# Side-chain changes in a minibinder against a phosphotransferase IIA component

The target is the N,N'-diacetylchitobiose-specific phosphotransferase enzyme IIA component from Bacillota.

Target sequence: MDVENVSMNIILHASTAKQHLYEALNYAREAEFNAIESSMKLVHTELLQAHNLQTKLIQEDTKGGLEYIPVLLVHAQDHLMSVMSEKNLIEELIILHRNQNEQSEKINHLMNRMYDN

Starting binder sequence: SIVDKQAKLLHAASLAVIKVSRKEAKKIIKDPKKRKEANALLDIYEKRIKNYFKQFNEAGDDEDKKKKIRNKQFHVLVMARAHLSQIEFLR

Here is the predicted structure of the unmutated complex.
């Protein structure tokens, strides 16, 4: 197993997931809630690829150990963990944007009923 | 010494990762077969963590041997952290 090549692929998948993740947040900020699902599906797909690569590294390490741990692998792992943390926070922010939008619509509806006529 | 301080910190950090990982595996992984697999990997890494620190303490004044063992302690910490992130992915 080429640990440095695997590390670069983990970084690529994590970075791509991050791009789609902030795309999803932007849709939530713009109240384009119907667009969020497809962006978050891409986030999951990319993170799954990164985690599958890491599963293979762990399996090889437990059977005989990797010969070494390059700095690039540590970076790749920390980047992946950072993107996972960002995903958890952004999912909460998306919920907050949905709730704020729903509250705003309820207020506008009530205001319209008060001033109708 | 610096190497002695590093070995103690790596050992403590590695054990903390294992402790958190067992707690998270119990909380997150509901499938008994997958949980057993996760715990089996934790058992492997915990054994390595403990064995490396024992070897470090038995190395005496052999600084080259101490440095080699410390590098193995770093390796196992990195891989234990990687396993924890795999457990957390299943959340």
């Amino acid at each position: 197993m080429d640990v440095e090549n695997v590390s670069m692929n983990i970084i690529l998948h994590a970075s791509t997931a991050k791009q789609h993740l902030y795309e999803a947040l932007n849709y939530a900020r713009e109240a384009e809630f119907n667009a969020i699902e497809s962006s978050m599906k891409l986030v999951h797909t990319e993170l799954l690829q990164a985690h599958n690569l890491q599963t293979k590294l762990i399996q090889e390490d437990t059977k005989g150990g990797l010969e070494y741990i390059p700095v690039l692998l540590v970076h790749a792992q920390d980047h992946l963990m950072s993107v996972m943390s960002e995903k958890n926070l952004i999912e909460e922010l998306i919920i907050l944007h949905r709730n704020q939008n729903e509250q705003s619509e309820k207020i506008n509806h009530l205001m319209n009923r008060m001033y109708d006529n | 010494s610096i190497v002695d301080k590093q070995a103690k910190l790596l050992h403590a950090a590695s054990l903390a990762v294992i402790k958190v990982s067992r707690k998270e595996a119990k909380k997150i992984i509901k499938d008994p077969k997958k949980r057993k697999e996760a715990n089996a990997l934790l058992d492997i890494y915990e054994k390595r963590i403990k064995n490396y620190f024992k070897q470090f303490n038995e190395a005496g004044d052999d600084e080259d041997k101490k440095k080699k063992i410390r590098n193995k302690q770093f390796h196992v910490l990195v891989m234990a952290r990687a396993h924890l992130s795999q457990i957390e992915f299943l959340r």

All structures and outcomes described here are computational predictions, and none has been confirmed by experiment.

## 1. Ala80Thr

Ala80Thr, in the binder's third helix, ranks higher than the starting design. Neither alanine nor threonine makes a lasting contact with the target here. Elsewhere, binder Tyr45 now rests against target Asp61, to which it was already hydrogen-bonded, but the contacts offer no clear reason for the gain. This variant becomes the parent.

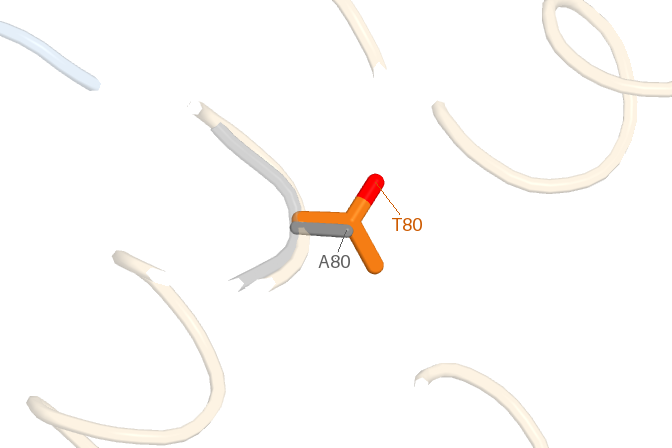
Ala80Thr, with the old side chain in gray and the new in orange; target residues, blue in close-ups, are too distant to be drawn here. These views use one predicted model apiece and draw its polar contacts as dashes; the description keeps to bonds found in a majority of the models.

## 2. Arg48His/Arg81Pro/Gln86Ile

Arg48His/Arg81Pro/Gln86Ile ranks far below the parent and cannot be placed reliably on the target. In the parent, binder Arg48 (second helix) and Arg81 (third helix) form salt bridges with target Asp61 and Asp78, respectively, while binder Gln86 hydrogen-bonds to target His51, Gln54 and Thr55. Replacing these polar groups may be costly, and proline may also distort the helix, but the effects cannot be separated.

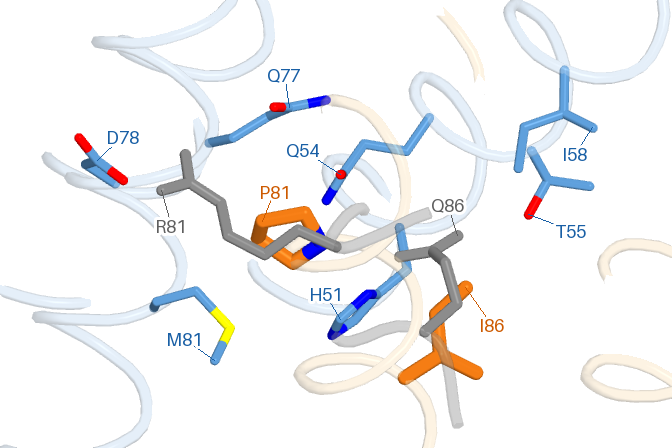
Gln86Ile and Arg81Pro, with target residues including His51, Gln54, Thr55 and Asp78.

## 3. Arg48Phe/Arg81Lys/Phe89Met

The Arg48Phe/Arg81Lys/Phe89Met variant is expected to be a much weaker binder than the parent. Its binding mode is uncertain, so only the old contacts can be read. Lysine keeps the charge at position 81, but phenylalanine at 48 cannot form a salt bridge with target Asp61. Near the end of the third helix, methionine replaces a ring that lay against target Leu47, Leu48 and His51.

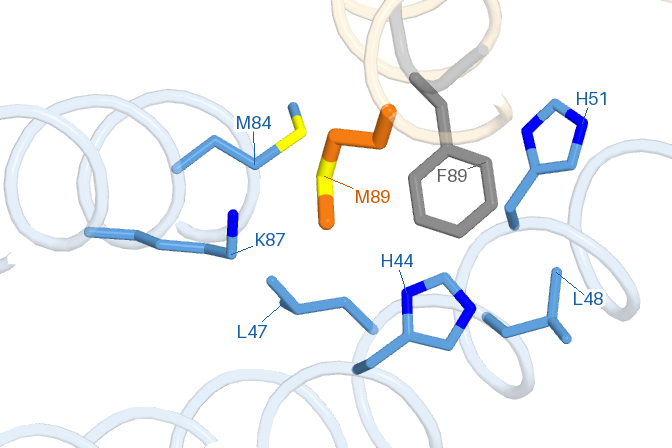
Phe89Met, with target His44, Leu47, Leu48, His51, Met84 and Lys87.

## 4. Ile44Ser

With Ile44Ser, the design ranks lower than the parent. This second-helix isoleucine only grazes target Thr62, and serine makes no persistent contact. Its binder neighbors Leu41 and Tyr45 both lose their packing against that threonine, suggesting that the bulky isoleucine helps to position the side chains around it.

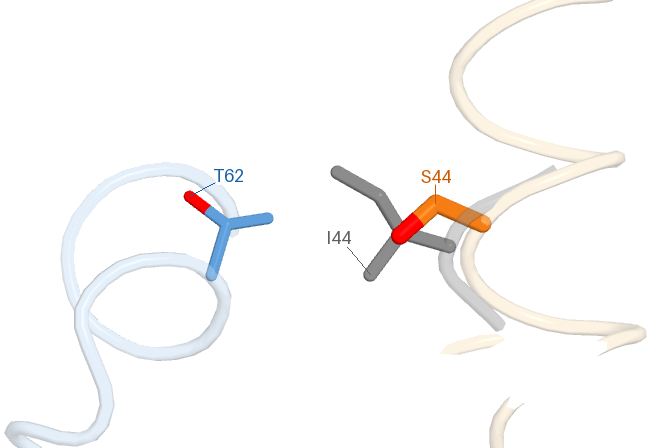
Ile44Ser beside target Thr62.

## 5. Arg48Leu

Arg48Leu ranks much lower than the parent. Besides its salt bridge to target Asp61, the arginine hydrogen-bonds to the backbone of target Asp61 and Thr62 and lies against the latter. Leucine, shorter and nonpolar, keeps none of this, and binder Tyr45 also loses its packing there. This isolated change suggests that the arginine helps anchor the second helix.

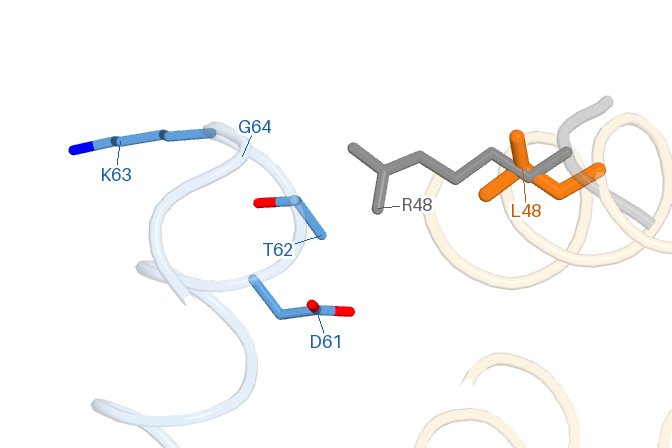
Arg48Leu, with target Asp61, Thr62, Lys63 and Gly64.

## 6. Val78Thr

Val78Thr, in the third helix, is expected to give a weaker binder than the parent. Valine sits against target Ile69 and Val74, whereas threonine retains only Ile69. Binder Arg81 also loses contact with target Met81. Since valine and threonine have nearly the same shape, the likely cost is a hydroxyl replacing a methyl on a hydrophobic patch.

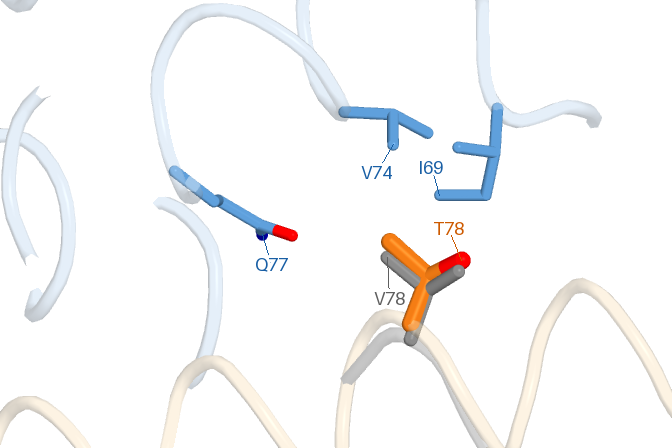
Val78Thr, with target Ile69, Val74 and Gln77.

## 7. Arg48Ala

Arg48Ala drops the design far below the parent. Alanine has no stable contact with the target, so the salt bridge and backbone hydrogen bonds disappear, along with the packing of binder Leu41 and Tyr45 against target Thr62. Because a small side chain fares poorly just as leucine does, the missing arginine interactions seem a better explanation than crowding.

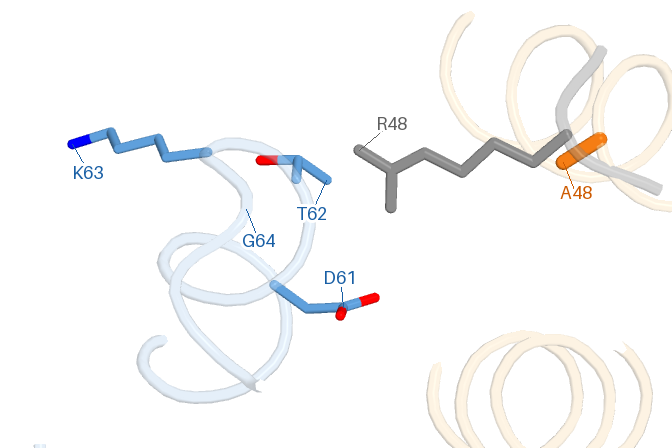
Arg48Ala beside the target segment from Asp61 to Gly64.

## 8. Met79Gln/Ala82Leu/Phe89His

Much weaker binding than the parent's is predicted for Met79Gln/Ala82Leu/Phe89His, and no dependable complex emerges. In the parent, binder Met79 nestles among target Leu57, Ile58, Asp61, Leu66 and Ile69, and binder Ala82 meets target Gln54. The changes at 79 and 89 bring polarity to largely hydrophobic surfaces, while leucine adds bulk at 82. Any of these third-helix changes could contribute.

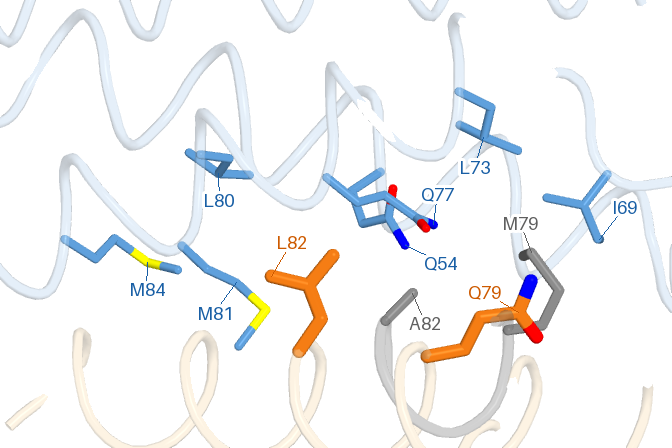
Met79Gln and Ala82Leu, with target residues including Gln54, Ile69, Gln77 and Met81.

## 9. Arg48Asn

The Arg48Asn variant ranks lower than the parent. Asparagine can form hydrogen bonds but is uncharged and probably too short here, and it holds no contact with the target. Binder Tyr45 also loses its hydrogen bond to target Asp61. A new contact between binder Phe89 and target Met84 does not make up the difference.

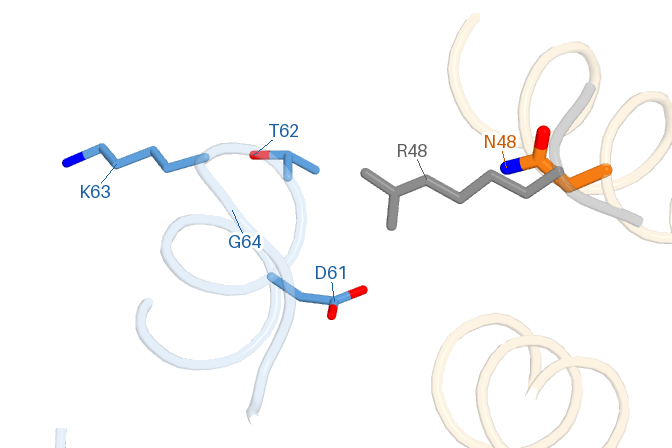
Arg48Asn near target Asp61 and Thr62.

## 10. Arg48Asp

Arg48Asp is expected to bind more weakly than the parent. Aspartate cannot pair with the like-charged target Asp61, and the contacts shift much as they do with asparagine. Despite the charge reversal, the penalty is smaller than for leucine or alanine. The position may tolerate polar side chains better, although the contacts do not explain this order.

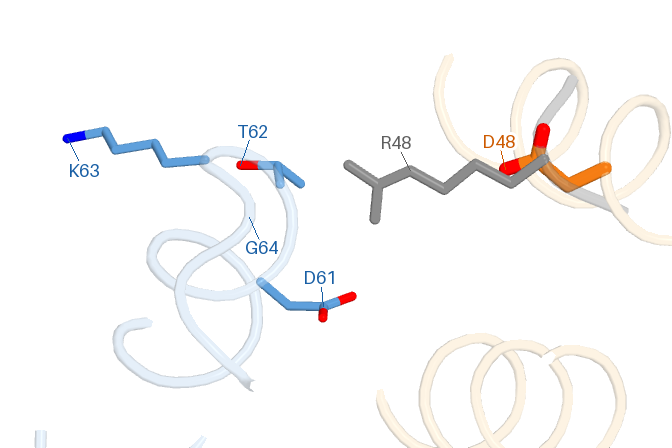
Arg48Asp, with target Asp61, Thr62, Lys63 and Gly64.

## 11. Arg48Asp/Val78Leu/Arg81His

Arg48Asp/Val78Leu/Arg81His ranks far lower than the parent, with no trustworthy placement on the target. The drop exceeds that of Arg48Asp alone, so one or both added changes appear to contribute. Leucine may fit target Ile69 and Val74 less well than valine, and a mostly neutral histidine is a poor substitute for arginine opposite target Asp78.

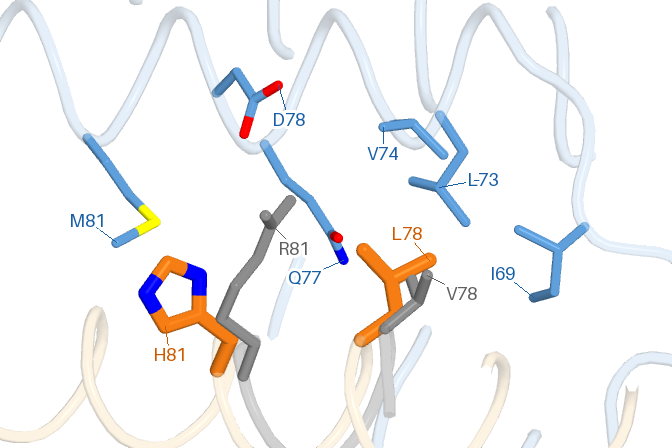
Val78Leu and Arg81His, with target residues including Ile69, Val74, Asp78 and Met81.

## 12. Leu41Tyr/Arg48Asp/Val78Tyr

Combining Leu41Tyr/Arg48Asp/Val78Tyr puts the design far below the parent. Binder Tyr41 keeps leucine's contacts with target Ile58 and Thr62 and adds target Gln59. However, binder Asp48 again fails to engage, and binder Tyr78 touches target Val74 but loses Ile69. A large ring may be ill suited to position 78, though its effect cannot be told apart from that of the other tyrosine.

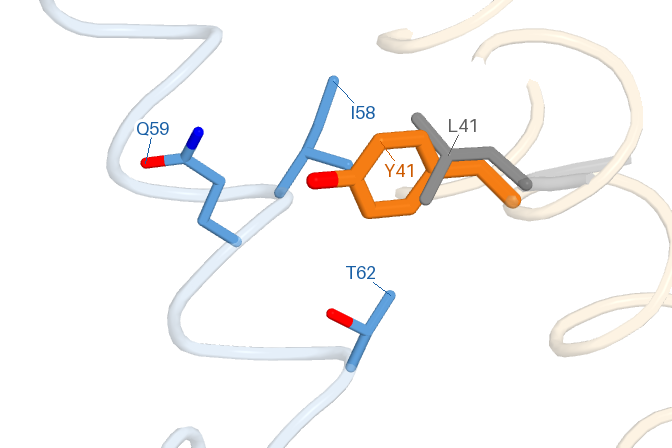
Leu41Tyr, with target Ile58, Gln59 and Thr62.

## 13. Gln86Met

Gln86Met is expected to be a far weaker binder than the parent. From the third helix, glutamine hydrogen-bonds to target His51, Gln54 and Thr55, including the histidine's backbone. Methionine is similar in length and still touches target His51 and Thr55, but makes none of these bonds. Filling the space therefore seems insufficient at this polar site.

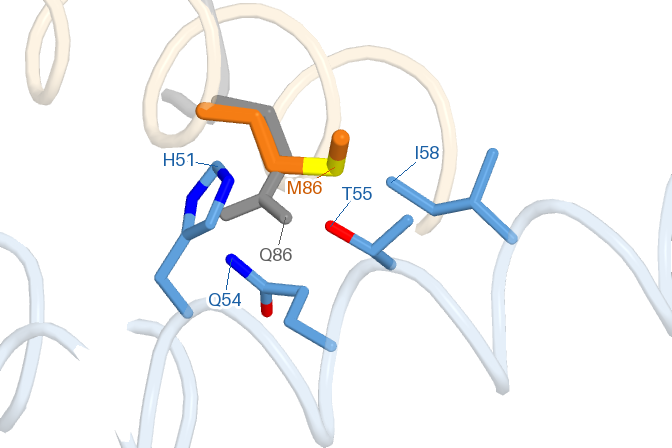
Gln86Met, with target His51, Gln54, Thr55 and Ile58.

## 14. Phe74His/Ala82Asn/Phe89Tyr

Phe74His/Ala82Asn/Phe89Tyr ranks much lower than the parent, and its position on the target is unresolved. In the parent, binder Phe74 contacts target Val74, binder Ala82 contacts target Gln54, and binder Phe89 covers target Leu47, Leu48 and His51. Each change adds a polar group to this face of the third helix, which may be costly to bury, but none can be singled out.

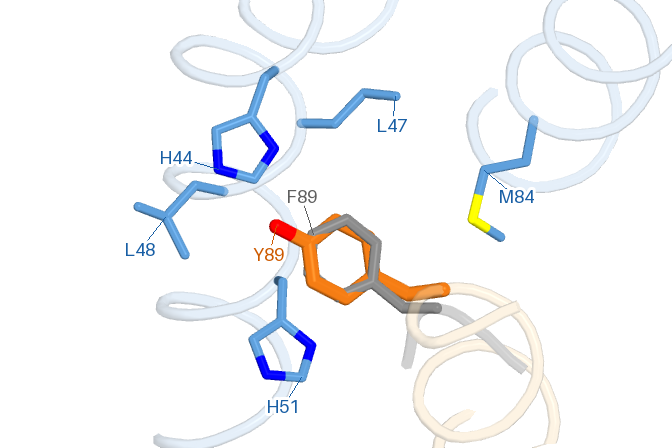
Phe89Tyr, with target His44, Leu47, Leu48, His51 and Met84.

## 15. Leu41Met/Tyr45Phe/Ala82Val

The Leu41Met/Tyr45Phe/Ala82Val variant ranks below the parent. Binder Val82 reaches target Ile58 as well as Gln54, but binder Met41 loses target Thr62. Without a hydroxyl, binder Phe45 cannot hydrogen-bond to target Asp61 and only brushes it, and binder Arg48 loses its bonds to the target backbone. Losses along the second helix may outweigh the added packing on the third.

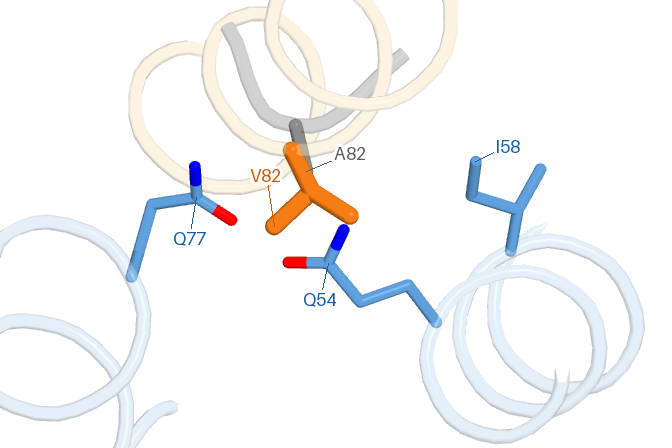
Ala82Val, with target Gln54, Ile58 and Gln77.

## 16. Tyr45Gln

Weaker binding than the parent's is expected for Tyr45Gln. Tyrosine hydrogen-bonds to target Asp61 and lies against it and Thr62, whereas the shorter glutamine scarcely reaches the aspartate. Binder Arg48 again loses its bonds to the target backbone, suggesting that the tyrosine supports it in this parent. New contacts from binder Val78 to target Leu73 and Gln77 do not compensate.

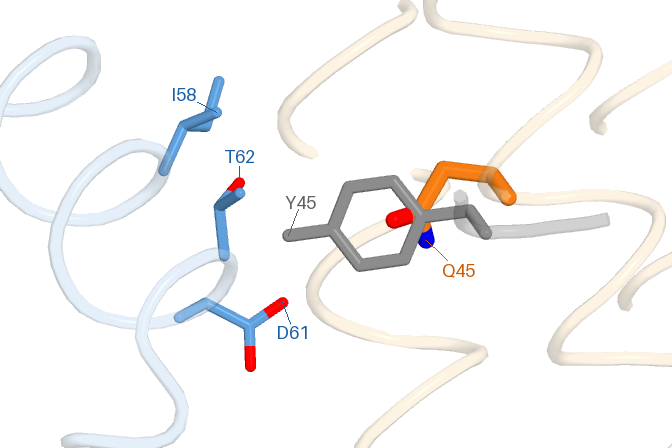
Tyr45Gln, with target Ile58, Asp61 and Thr62.

## 17. Met79Ile/Gln86Asn/Glu88Leu

Met79Ile/Gln86Asn/Glu88Leu ranks higher and becomes the new parent, with Ala80Thr retained. Binder Leu88 settles against target Met84, a hydrophobic partner that glutamate hardly touched. Binder Asn86 keeps an amide and its hydrogen bonds to target His51 and Thr55, while binder Ile79 retains only target Asp61 from methionine's broad set of partners.

Elsewhere, binder Val78 gains contacts with target Leu73 and Gln77, and binder Arg81 bonds to the backbone of target Val74. Binder Leu41 lets go of target Thr62, and binder Tyr45 of target Asp61. The third helix may be seating better at the expense of the second, but no single change can be credited.

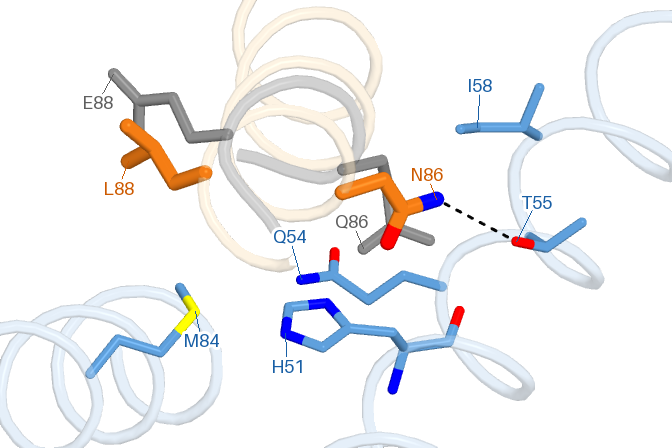
Gln86Asn and Glu88Leu, with target His51, Gln54, Thr55, Ile58 and Met84.

## 18. Phe89Asn

Phe89Asn ranks lower than the new parent. The phenyl ring spans target His44, Leu47, Leu48 and His51, of which the small, polar asparagine retains only His51. Binder Asn86 loses its hydrogen bond to that histidine, and binder Leu88 leaves target Met84. The ring probably both covers the target's leucines and steadies this end of the helix.

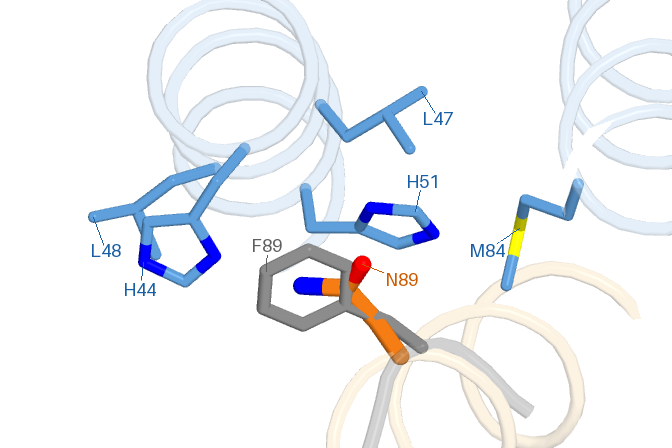
Phe89Asn, with target His44, Leu47, Leu48, His51 and Met84.

## 19. Phe74Tyr/Arg81Tyr/Phe89Met

Phe74Tyr/Arg81Tyr/Phe89Met is expected to bind much more weakly than the parent. Binder Tyr81 lies against target Gln77 and Met81, but lacks arginine's hydrogen bonds and its salt bridge to target Asp78. Binder Tyr74 keeps target Ile69 and loses Val74, while binder Met89 trades target His44, Leu47 and Leu48 for Leu80 and Met84. The missing salt bridge is a plausible cause, though not an isolated one.

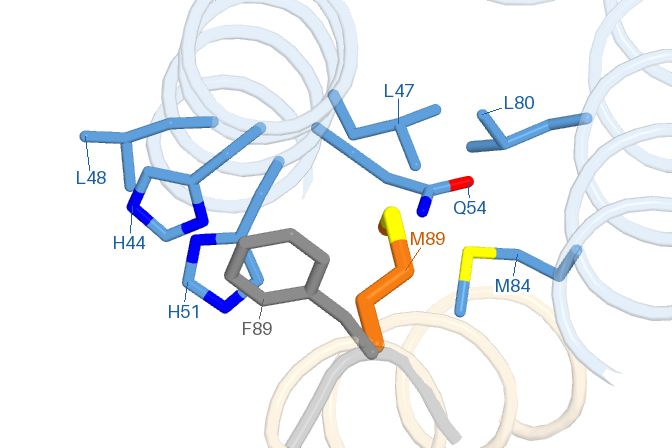
Phe89Met, with target residues including Leu47, Leu48, His51, Leu80 and Met84.

## The best design and what the target favors

The best design is variant 17, which carries Met79Ile/Ala80Thr/Gln86Asn/Glu88Leu. It ranks far higher than the starting design, and its interface is predicted with confidence.

Final binder sequence: SIVDKQAKLLHAASLAVIKVSRKEAKKIIKDPKKRKEANALLDIYEKRIKNYFKQFNEAGDDEDKKKKIRNKQFHVLVITRAHLSNILFLR

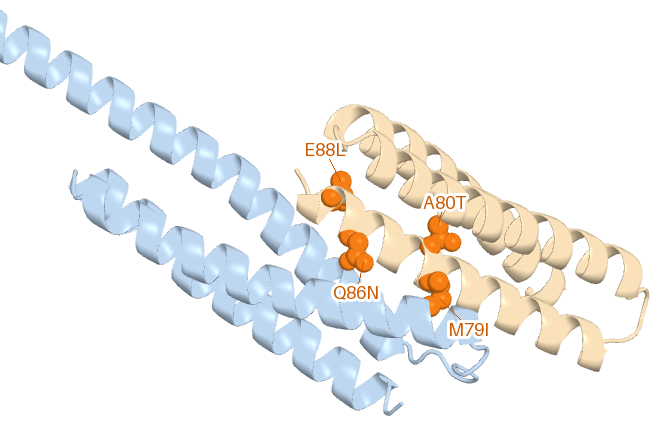
The final complex, with the target in pale blue, the binder in pale orange and the side chains that differ from the start as orange spheres.

The predictions favor an interface carried mainly by the binder's third helix, with Arg48 reaching from the second helix to target Asp61. Every replacement of that arginine ranks lower, and among single changes there, leucine and alanine cost the most. Binder Arg81 similarly pairs with target Asp78 and appears worth keeping, although it is only replaced alongside other changes. Position 86 favors an amide that can hydrogen-bond to target His51 and Thr55: glutamine and asparagine both serve, whereas methionine is heavily penalized.

Around these polar anchors, the predictions favor hydrophobic side chains: binder Phe74 and Val78 on the patch formed by target Ile69, Leu73 and Val74, and binder Phe89 over target Leu47 and Leu48. Single changes support this at 78 and 89. Binder Ile79 and Leu88 are supported only as a set with Asn86, and Thr80 helps without a lasting contact. The best design also keeps the small binder residues Ala82 and Ser85 facing target Gln54. Binder Ile44 and Tyr45 matter in the earlier parent, though neither is part of the final interface.

On this computed evidence, a design should avoid removing the positive charges opposite the target's aspartates, giving up the hydrogen bonds at binder position 86, or placing small polar side chains at binder positions 78 and 89.